# Designing a minibinder against a UPF0147 family protein

The target is a UPF0147 family protein from a Candidatus Woesearchaeota archaeon.

Target sequence: MTEKEGVNNEAEKLNEIVDALSAINNDPAVPKSVREKVKNSIETLNQENLDLAVKINKSLQELEEITENQGIPAYTKTQIWGAVSLLESVPVEQ

Starting binder: MSERIERVTRIFSRLVDSLIEDLEEADEDGDGDSVAFILLILIFLAPNFPKTIRILEEQERRRRQ

This is the structural model for those sequences.
Amino acid sequence: MTEKEGVNNEAEKLNEIVDALSAINNDPAVPKSVREKVKNSIETLNQENLDLAVKINKSLQELEEITENQGIPAYTKTQIWGAVSLLESVPVEQ
Amino acid sequence: MSERIERVTRIFSRLVDSLIEDLEEADEDGDGDSVAFILLILIFLAPNFPKTIRILEEQERRRRQ
């Protein structure tokens, strides 16, 4: 059981991240510009042609850009941080 | 690894600053319910940043093997 928190969890972690981002993307209170960037992150994470490190870094780049937006609900900022935290938990030196 | 730590620190700092701005606006508007809610958010966020930094530091330690 303890070994399942390592490499085997990468695919599960990515699914968890996509689920968290989807919650933001589906929230009509979130500004459209923010939802579009979240959608780009989801699409990046789902691309079969990208290396894992590239996926993680591009998604983090999108989320960092989102932090520059105005009008984001306060609770959404916790969701953004949660997604960032999950992305950073994925080992990228494969 | 320091680049990843720098980025996550930058993101967290921007989110906290933005929440503090929300708090100041709610306070100026006399919206006590929003003030209380934003304070709870900030209290929730406080332990999450050190946890994330510890995860990144552990990954760096393992990567050096």
């Amino acid at each position: 059981m303890t070994e399942k928190e390592g490499v085997n969890n990468e695919a599960e972690k990515l699914n968890e991240i996509v689920d968290a981002l989807s919650a933001i993307n589906n929230d009509p209170a979130v500004p459209k510009s923010v939802r579009e960037k979240v959608k780009n992150s989801i699409e990046t994470l789902n691309q079969e042609n990208l290396d894992l490190a590239v996926k993680i870094n591009k998604s983090l780049q999108e989320l960092e850009e989102i932090t520059e937006n105005q009008g984001i609900p306060a609770y959404t900022k916790t969701q953004i941080w949660g997604a960032v935290s999950l992305l950073e938990s994925v080992p990228v030196e494969q | 690894m320091s680049e990843r730590i720098e980025r996550v620190t930058r993101i967290f700092s921007r989110l906290v600053d933005s929440l503090i701005e929300d708090l100041e606006e709610a306070d100026e508007d006399g919206d006590g319910d929003s003030v209380a809610f934003i304070l709870l958010i900030l209290i929730f966020l406080a332990p999450n940043f050190p946890k994330t930094i510890r995860i990144l530091e552990e990954q760096e330690r393992r990567r050096r093997q």

All structures and binding effects described here are computed predictions, not measurements.

## 1. What does p.Val8Ala do in the binder's first helix?

Predicted binding is much stronger, and this design becomes the incumbent. Val8 rests against target Trp81 and Glu88, which alanine only grazes. Binder Arg4 gains packing on target Glu88 and a hydrogen bond to the Leu87 backbone, while binder Gln59 reaches target Pro91, though binder Asn48 loses its packing on target Trp81. The smaller side chain may let the partners settle closer.

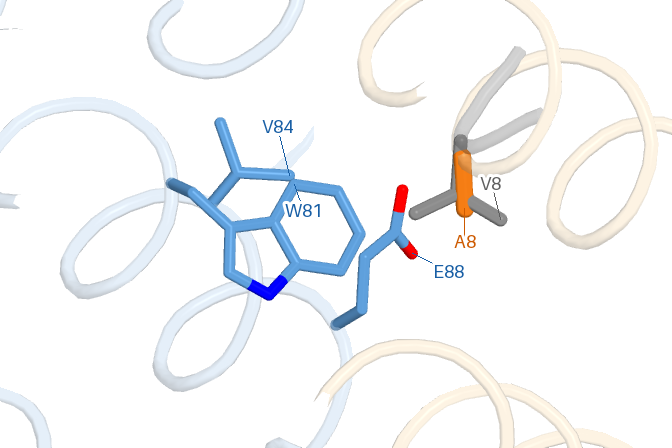
The p.Val8Ala swap near target Trp81, Val84 and Glu88, with the old side chain gray, the new one orange and target residues blue. The close-ups each come from a single predicted structure, whose polar contacts are dashed; only those that persist from model to model count as bonds in the text.

## 2. How does p.Ile41Met + p.Asn48Ala + p.Gln59Leu fare in the second helix?

The calculation strongly disfavors it, so the incumbent stays. Met41 keeps isoleucine's contact with target Ala74 and adds Thr78, while binder position 48 only skims target Trp81 either way. Leu59 gives up glutamine's hold on target Pro91 and its hydrogen bonds to the Glu88 and Ser89 backbone. Those bonds may matter, but this round cannot separate the swaps.

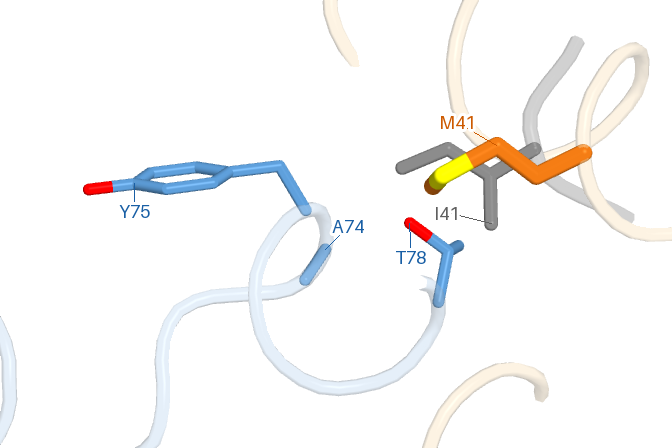
The p.Ile41Met swap beside target Ala74, Tyr75 and Thr78.

## 3. What happens when p.Ile11Glu introduces a charge into the first helix?

It is predicted to be severely damaging and is dropped. Binder Ile11 lies against target Glu64, Trp81 and Val84; with glutamate, no reliable bound arrangement emerges. Burying a negative charge against nonpolar side chains and beside another acid is probably costly.

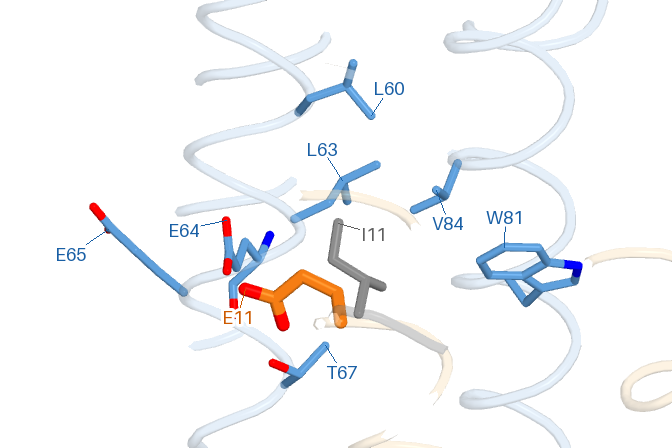
The p.Ile11Glu variant laid onto the earlier design's pose, near target Leu60, Glu64, Trp81 and Val84.

## 4. What comes of p.Met1Pro + p.Phe12Tyr + p.Ile41Met?

Predicted binding is weaker, and none is kept. Binder position 1 has no lasting target contact with either residue. Tyr12 meets target Trp81 as phenylalanine does, and Met41 trades target Ala74 for Thr78. Binder Asn48 regains target Trp81, while binder Arg4 stops packing on target Glu88. No single swap can be blamed from this round alone.

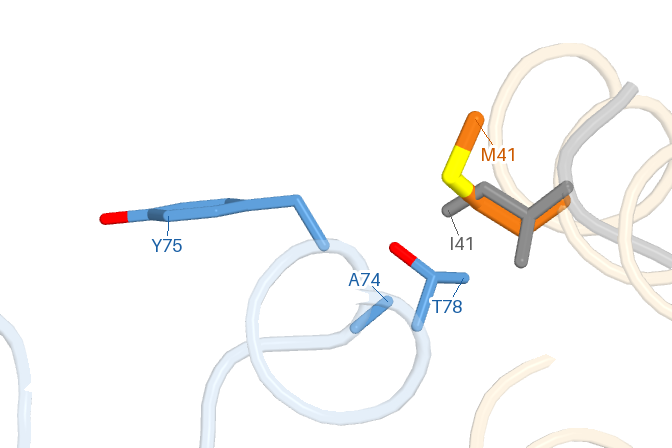
The p.Ile41Met swap with target Ala74, Tyr75 and Thr78.

## 5. What is the effect of p.Glu28Gly in the first helix?

Predicted binding is far weaker, leaving the incumbent in place. Neither residue holds onto the target, yet binder Arg4 and Arg7 lose their salt bridges to target Glu88, shifting toward Ile56 and toward Gln61 and Glu64, respectively. Glycine's flexibility may unsettle the helix that positions them, an indirect effect the contacts cannot establish.

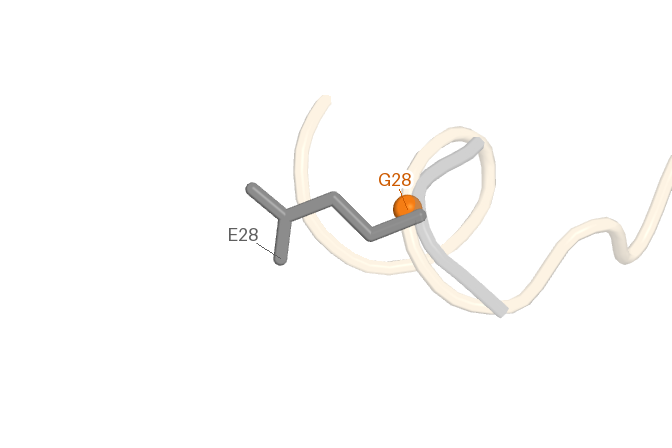
The p.Glu28Gly swap, with no target residue close enough to be drawn.

## 6. How does p.Phe12Tyr behave alone?

It is disfavored by the calculation and discarded. Both rings sit against target Trp81, so the contacts do not explain the loss. Tyrosine's hydroxyl may suit these nonpolar surroundings poorly, and this swap could account for the result of round 4.

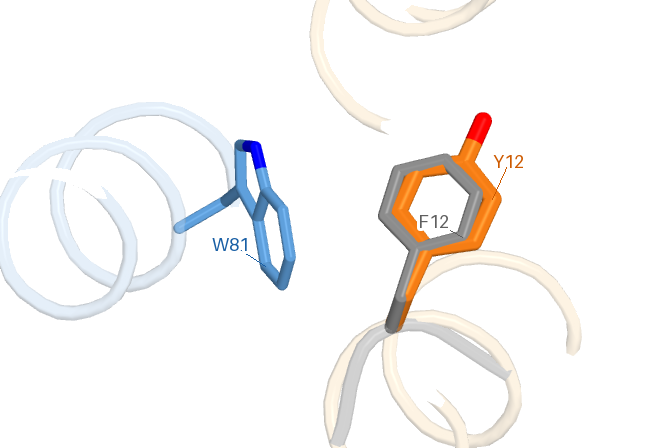
The p.Phe12Tyr swap next to target Trp81.

## 7. Where does p.Glu3Pro + p.Pro50Ala + p.Arg63Ala lead?

The combination is predicted to be advantageous, and all three swaps join p.Val8Ala in the new incumbent. None of these positions steadily touches the target, before or after, but binder Asn48 gains a hydrogen bond to target Trp81. Proline fits the start of a helix, as at position 3, and strains its middle, as at position 50. Better helix geometry is therefore plausible, although no swap is tested alone.

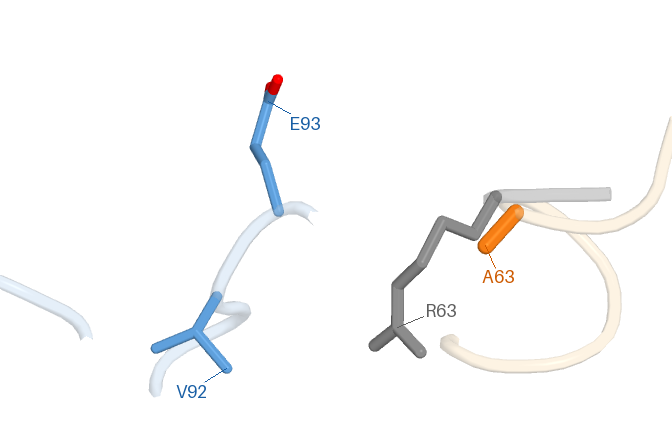
The p.Arg63Ala swap near target Val92 and Glu93.

## 8. What does p.Ile38Val + p.Leu56Ile + p.Gln59Leu do to the second helix?

Predicted binding is about the same, so the incumbent remains. Binder position 38 still just brushes target Ala74, and position 56 still leans on target Glu88. Leu59 replaces glutamine's backbone hydrogen bonds with packing on target Ser89, keeping Pro91. Binder Arg4 loses its bonds to the backbone of target Leu87 and Val90. The new packing may offset these losses.

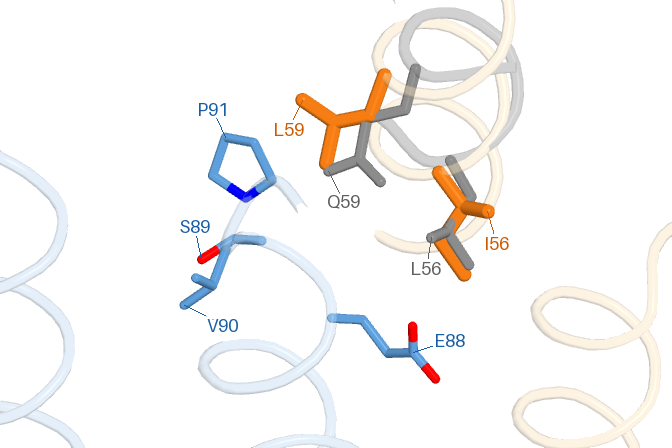
The p.Gln59Leu and p.Leu56Ile swaps beside target Glu88, Ser89, Val90 and Pro91.

## 9. And what about p.Gln59Leu by itself?

Predicted binding is weaker, and glutamine stays. Leucine still touches target Pro91 but cannot hydrogen-bond to the backbone of Glu88 and Ser89. The Ser89 packing seen in round 8 is absent, so apparently nothing compensates for the lost bonds.

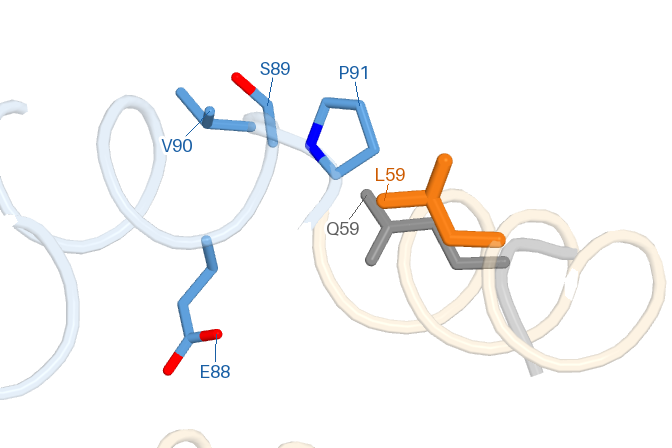
The p.Gln59Leu swap facing target Glu88, Ser89, Val90 and Pro91.

## 10. How does the first helix respond to p.Leu19His?

The swap is predicted to be damaging and is not kept. Histidine retains leucine's contacts with target Ala74 and Lys77, but binder Leu15, Phe37 and Ile41 lose target Ile80, Tyr75 and Thr78, respectively. A flat, polar ring seems to disturb the surrounding nonpolar cluster.

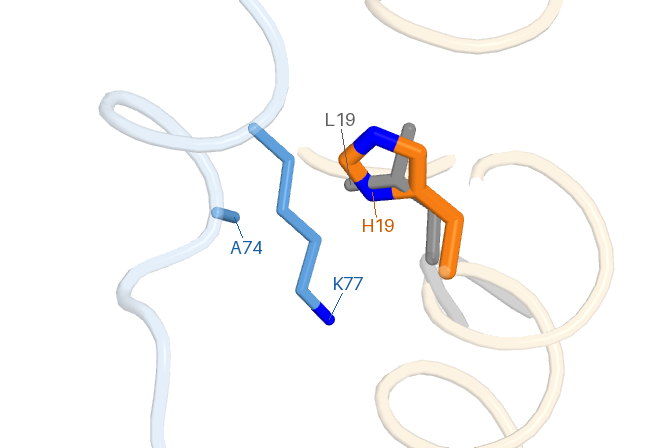
The p.Leu19His swap against target Ala74 and Lys77.

## 11. What follows from p.Glu25Arg + p.Leu56Ile + p.Gln59Leu?

It is predicted to be tolerated, with no gain to displace the incumbent. Binder position 25 forms no steady contact with either charge. As in round 8, Ile56 stays on target Glu88, Leu59 exchanges hydrogen bonds for packing on target Ser89, and binder Arg4 loses some backbone bonds. Both rounds include Ile56, suggesting that it helps accommodate Leu59.

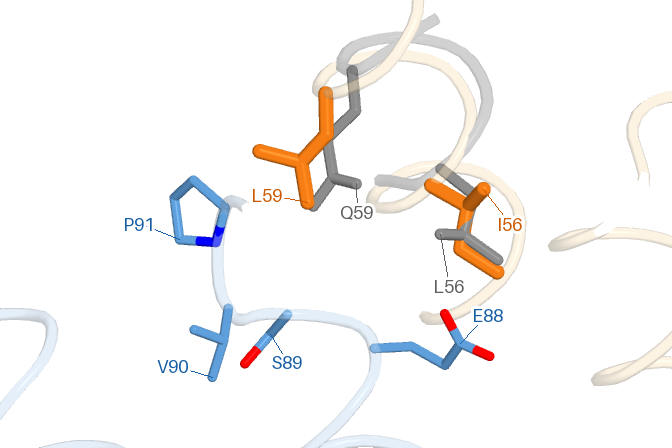
The p.Gln59Leu and p.Leu56Ile swaps alongside target Glu88, Ser89, Val90 and Pro91.

## 12. What does p.Leu19Arg bring?

Predicted binding is much weaker, so leucine remains. Arginine hydrogen-bonds to target Thr78 and the Ala74 backbone but abandons leucine's packing on Lys77. Farther away, binder Arg4 loses its bonds to the backbone of target Leu87 and Val90. Together with histidine, this suggests that the site prefers a nonpolar side chain, even over new hydrogen bonds.

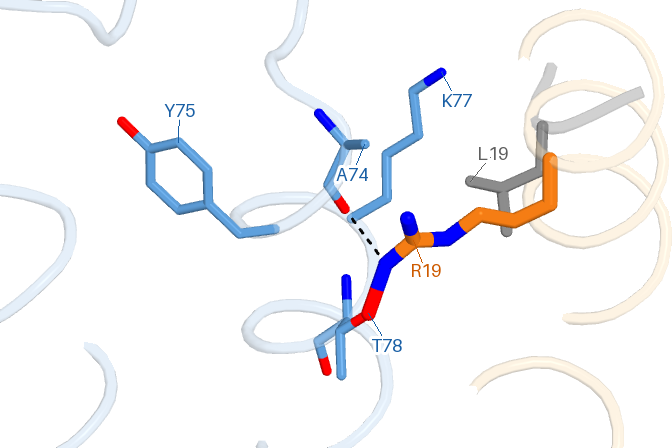
The p.Leu19Arg swap among target Ala74, Tyr75, Lys77 and Thr78.

## 13. What difference does p.Arg10Lys make in the first helix?

The calculation is essentially indifferent, and the incumbent keeps arginine. Lysine preserves the salt bridge to target Glu64 and also packs against it. Either positive side chain appears to serve.

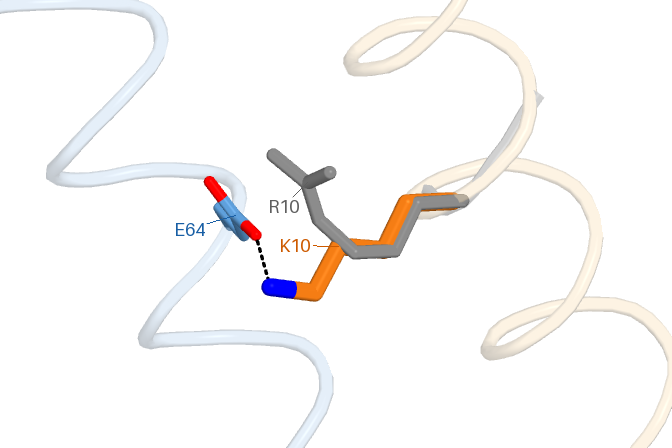
The p.Arg10Lys swap opposite target Glu64.

## 14. How does p.Phe49Tyr play out in the second helix?

It is predicted to be tolerated but brings no gain and is not adopted. Either ring rests on target Trp81. The hydroxyl may find more room or water here than at binder position 12, though the contacts do not distinguish the two cases.

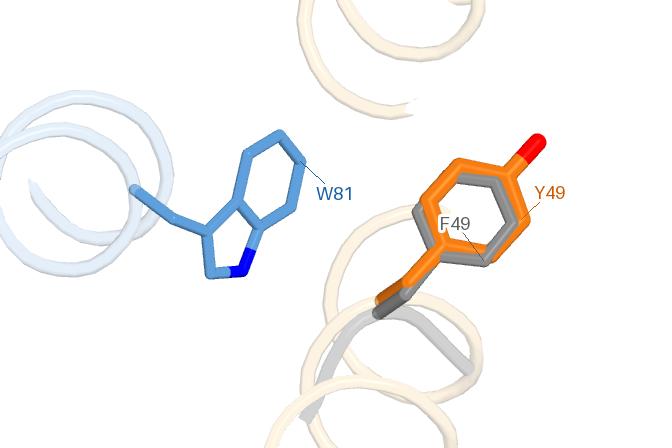
The p.Phe49Tyr swap beside target Trp81.

## 15. What happens with p.Ile11Ser?

The calculation heavily disfavors it, and isoleucine stays. Serine scarcely reaches target Trp81 and Val84 and loses the packing on Glu64, while binder Arg4 loses its salt bridge to target Glu88. With both serine and glutamate faring poorly, this position seems to need nonpolar bulk.

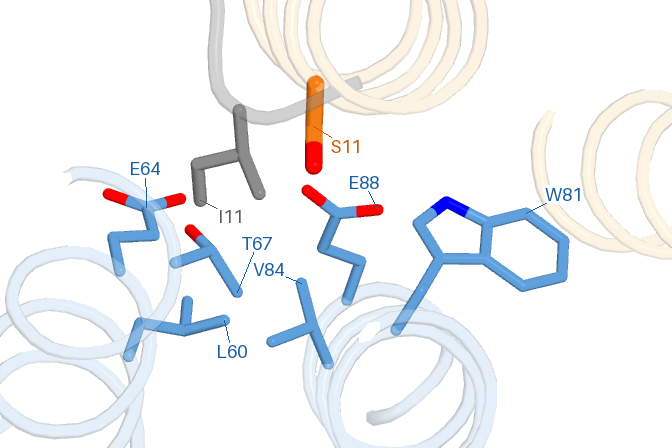
The p.Ile11Ser swap near target Leu60, Glu64, Trp81, Val84 and Glu88.

## 16. How does p.Ile41Met do on its own?

Predicted binding is practically unchanged, and the incumbent stands. Methionine keeps isoleucine's contacts with target Ala74 and Thr78 and adds Tyr75. Either nonpolar chain seems to fit, which points toward the other swaps in rounds 2 and 4, although those rounds use an earlier incumbent.

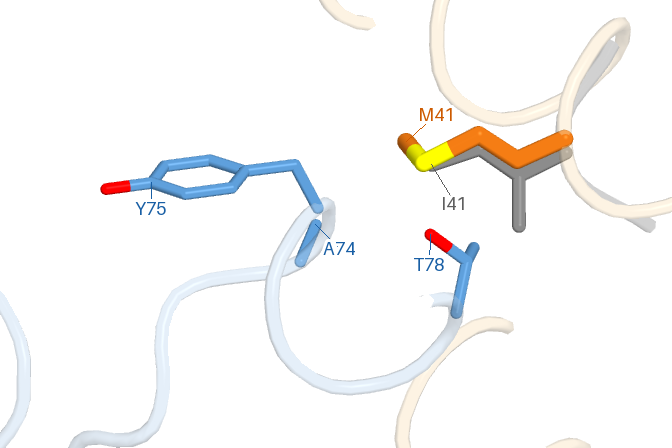
The p.Ile41Met swap against target Ala74, Tyr75 and Thr78.

## 17. What difference does p.Arg7Lys make in the first helix?

Predicted binding is weaker, so arginine is retained. Both residues lie on target Leu60, but arginine bonds with Asn57 and Glu88, whereas lysine turns to Gln61 and Glu64. Arginine's longer reach and broad charged tip probably suit the original partners better.

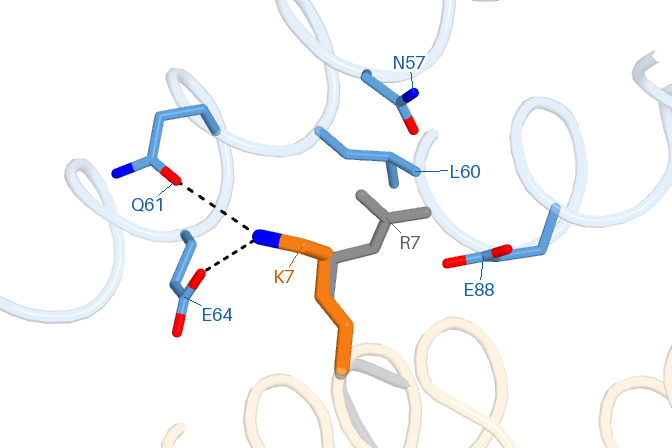
The p.Arg7Lys swap amid target Asn57, Leu60, Gln61, Glu64 and Glu88.

## What does this target want from a binder?

The best design carries p.Glu3Pro + p.Val8Ala + p.Pro50Ala + p.Arg63Ala. It is strongly favored over the start, with a confidently predicted interface.

Final binder: MSPRIERATRIFSRLVDSLIEDLEEADEDGDGDSVAFILLILIFLAPNFAKTIRILEEQERRARQ

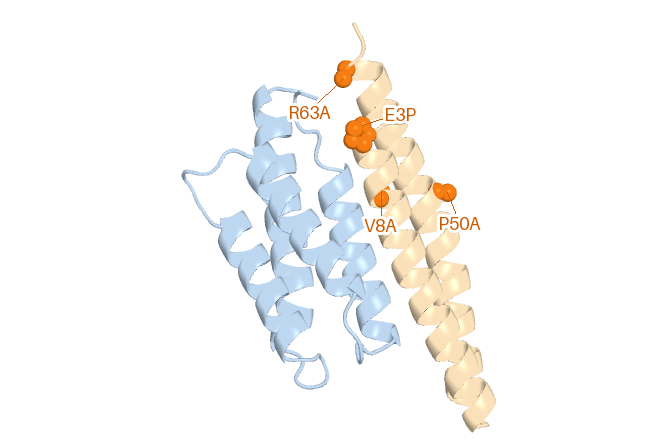
The final complex, with the target pale blue, the binder pale orange and the side chains that differ from the start as orange spheres.

The predictions favor a nonpolar center around target Trp81, supplied by binder Ile11, Phe12, Leu15, Leu45 and Phe49, with a small alanine at position 8. Binder Leu19, Phe37 and Ile41 extend this surface over target Ala74, Tyr75, Lys77 and Thr78. Tyrosine is tolerated at binder position 49, as is methionine at 41.

Around that center, the models favor complementary charges and hydrogen bonds. Binder Arg4 and Arg7 engage target Glu88, arginine or lysine at binder position 10 meets target Glu64, and binder Gln59 holds the target backbone at Glu88 and Ser89. Binder Arg14 pairs with target Glu64 and Glu68, and binder Asp22 with target Lys77, though neither is varied here.

The calculations argue against polar or charged residues at binder positions 11 and 19, tyrosine at 12, lysine at 7, leucine at 59 on its own, and glycine at 28, even though that position lies away from the interface.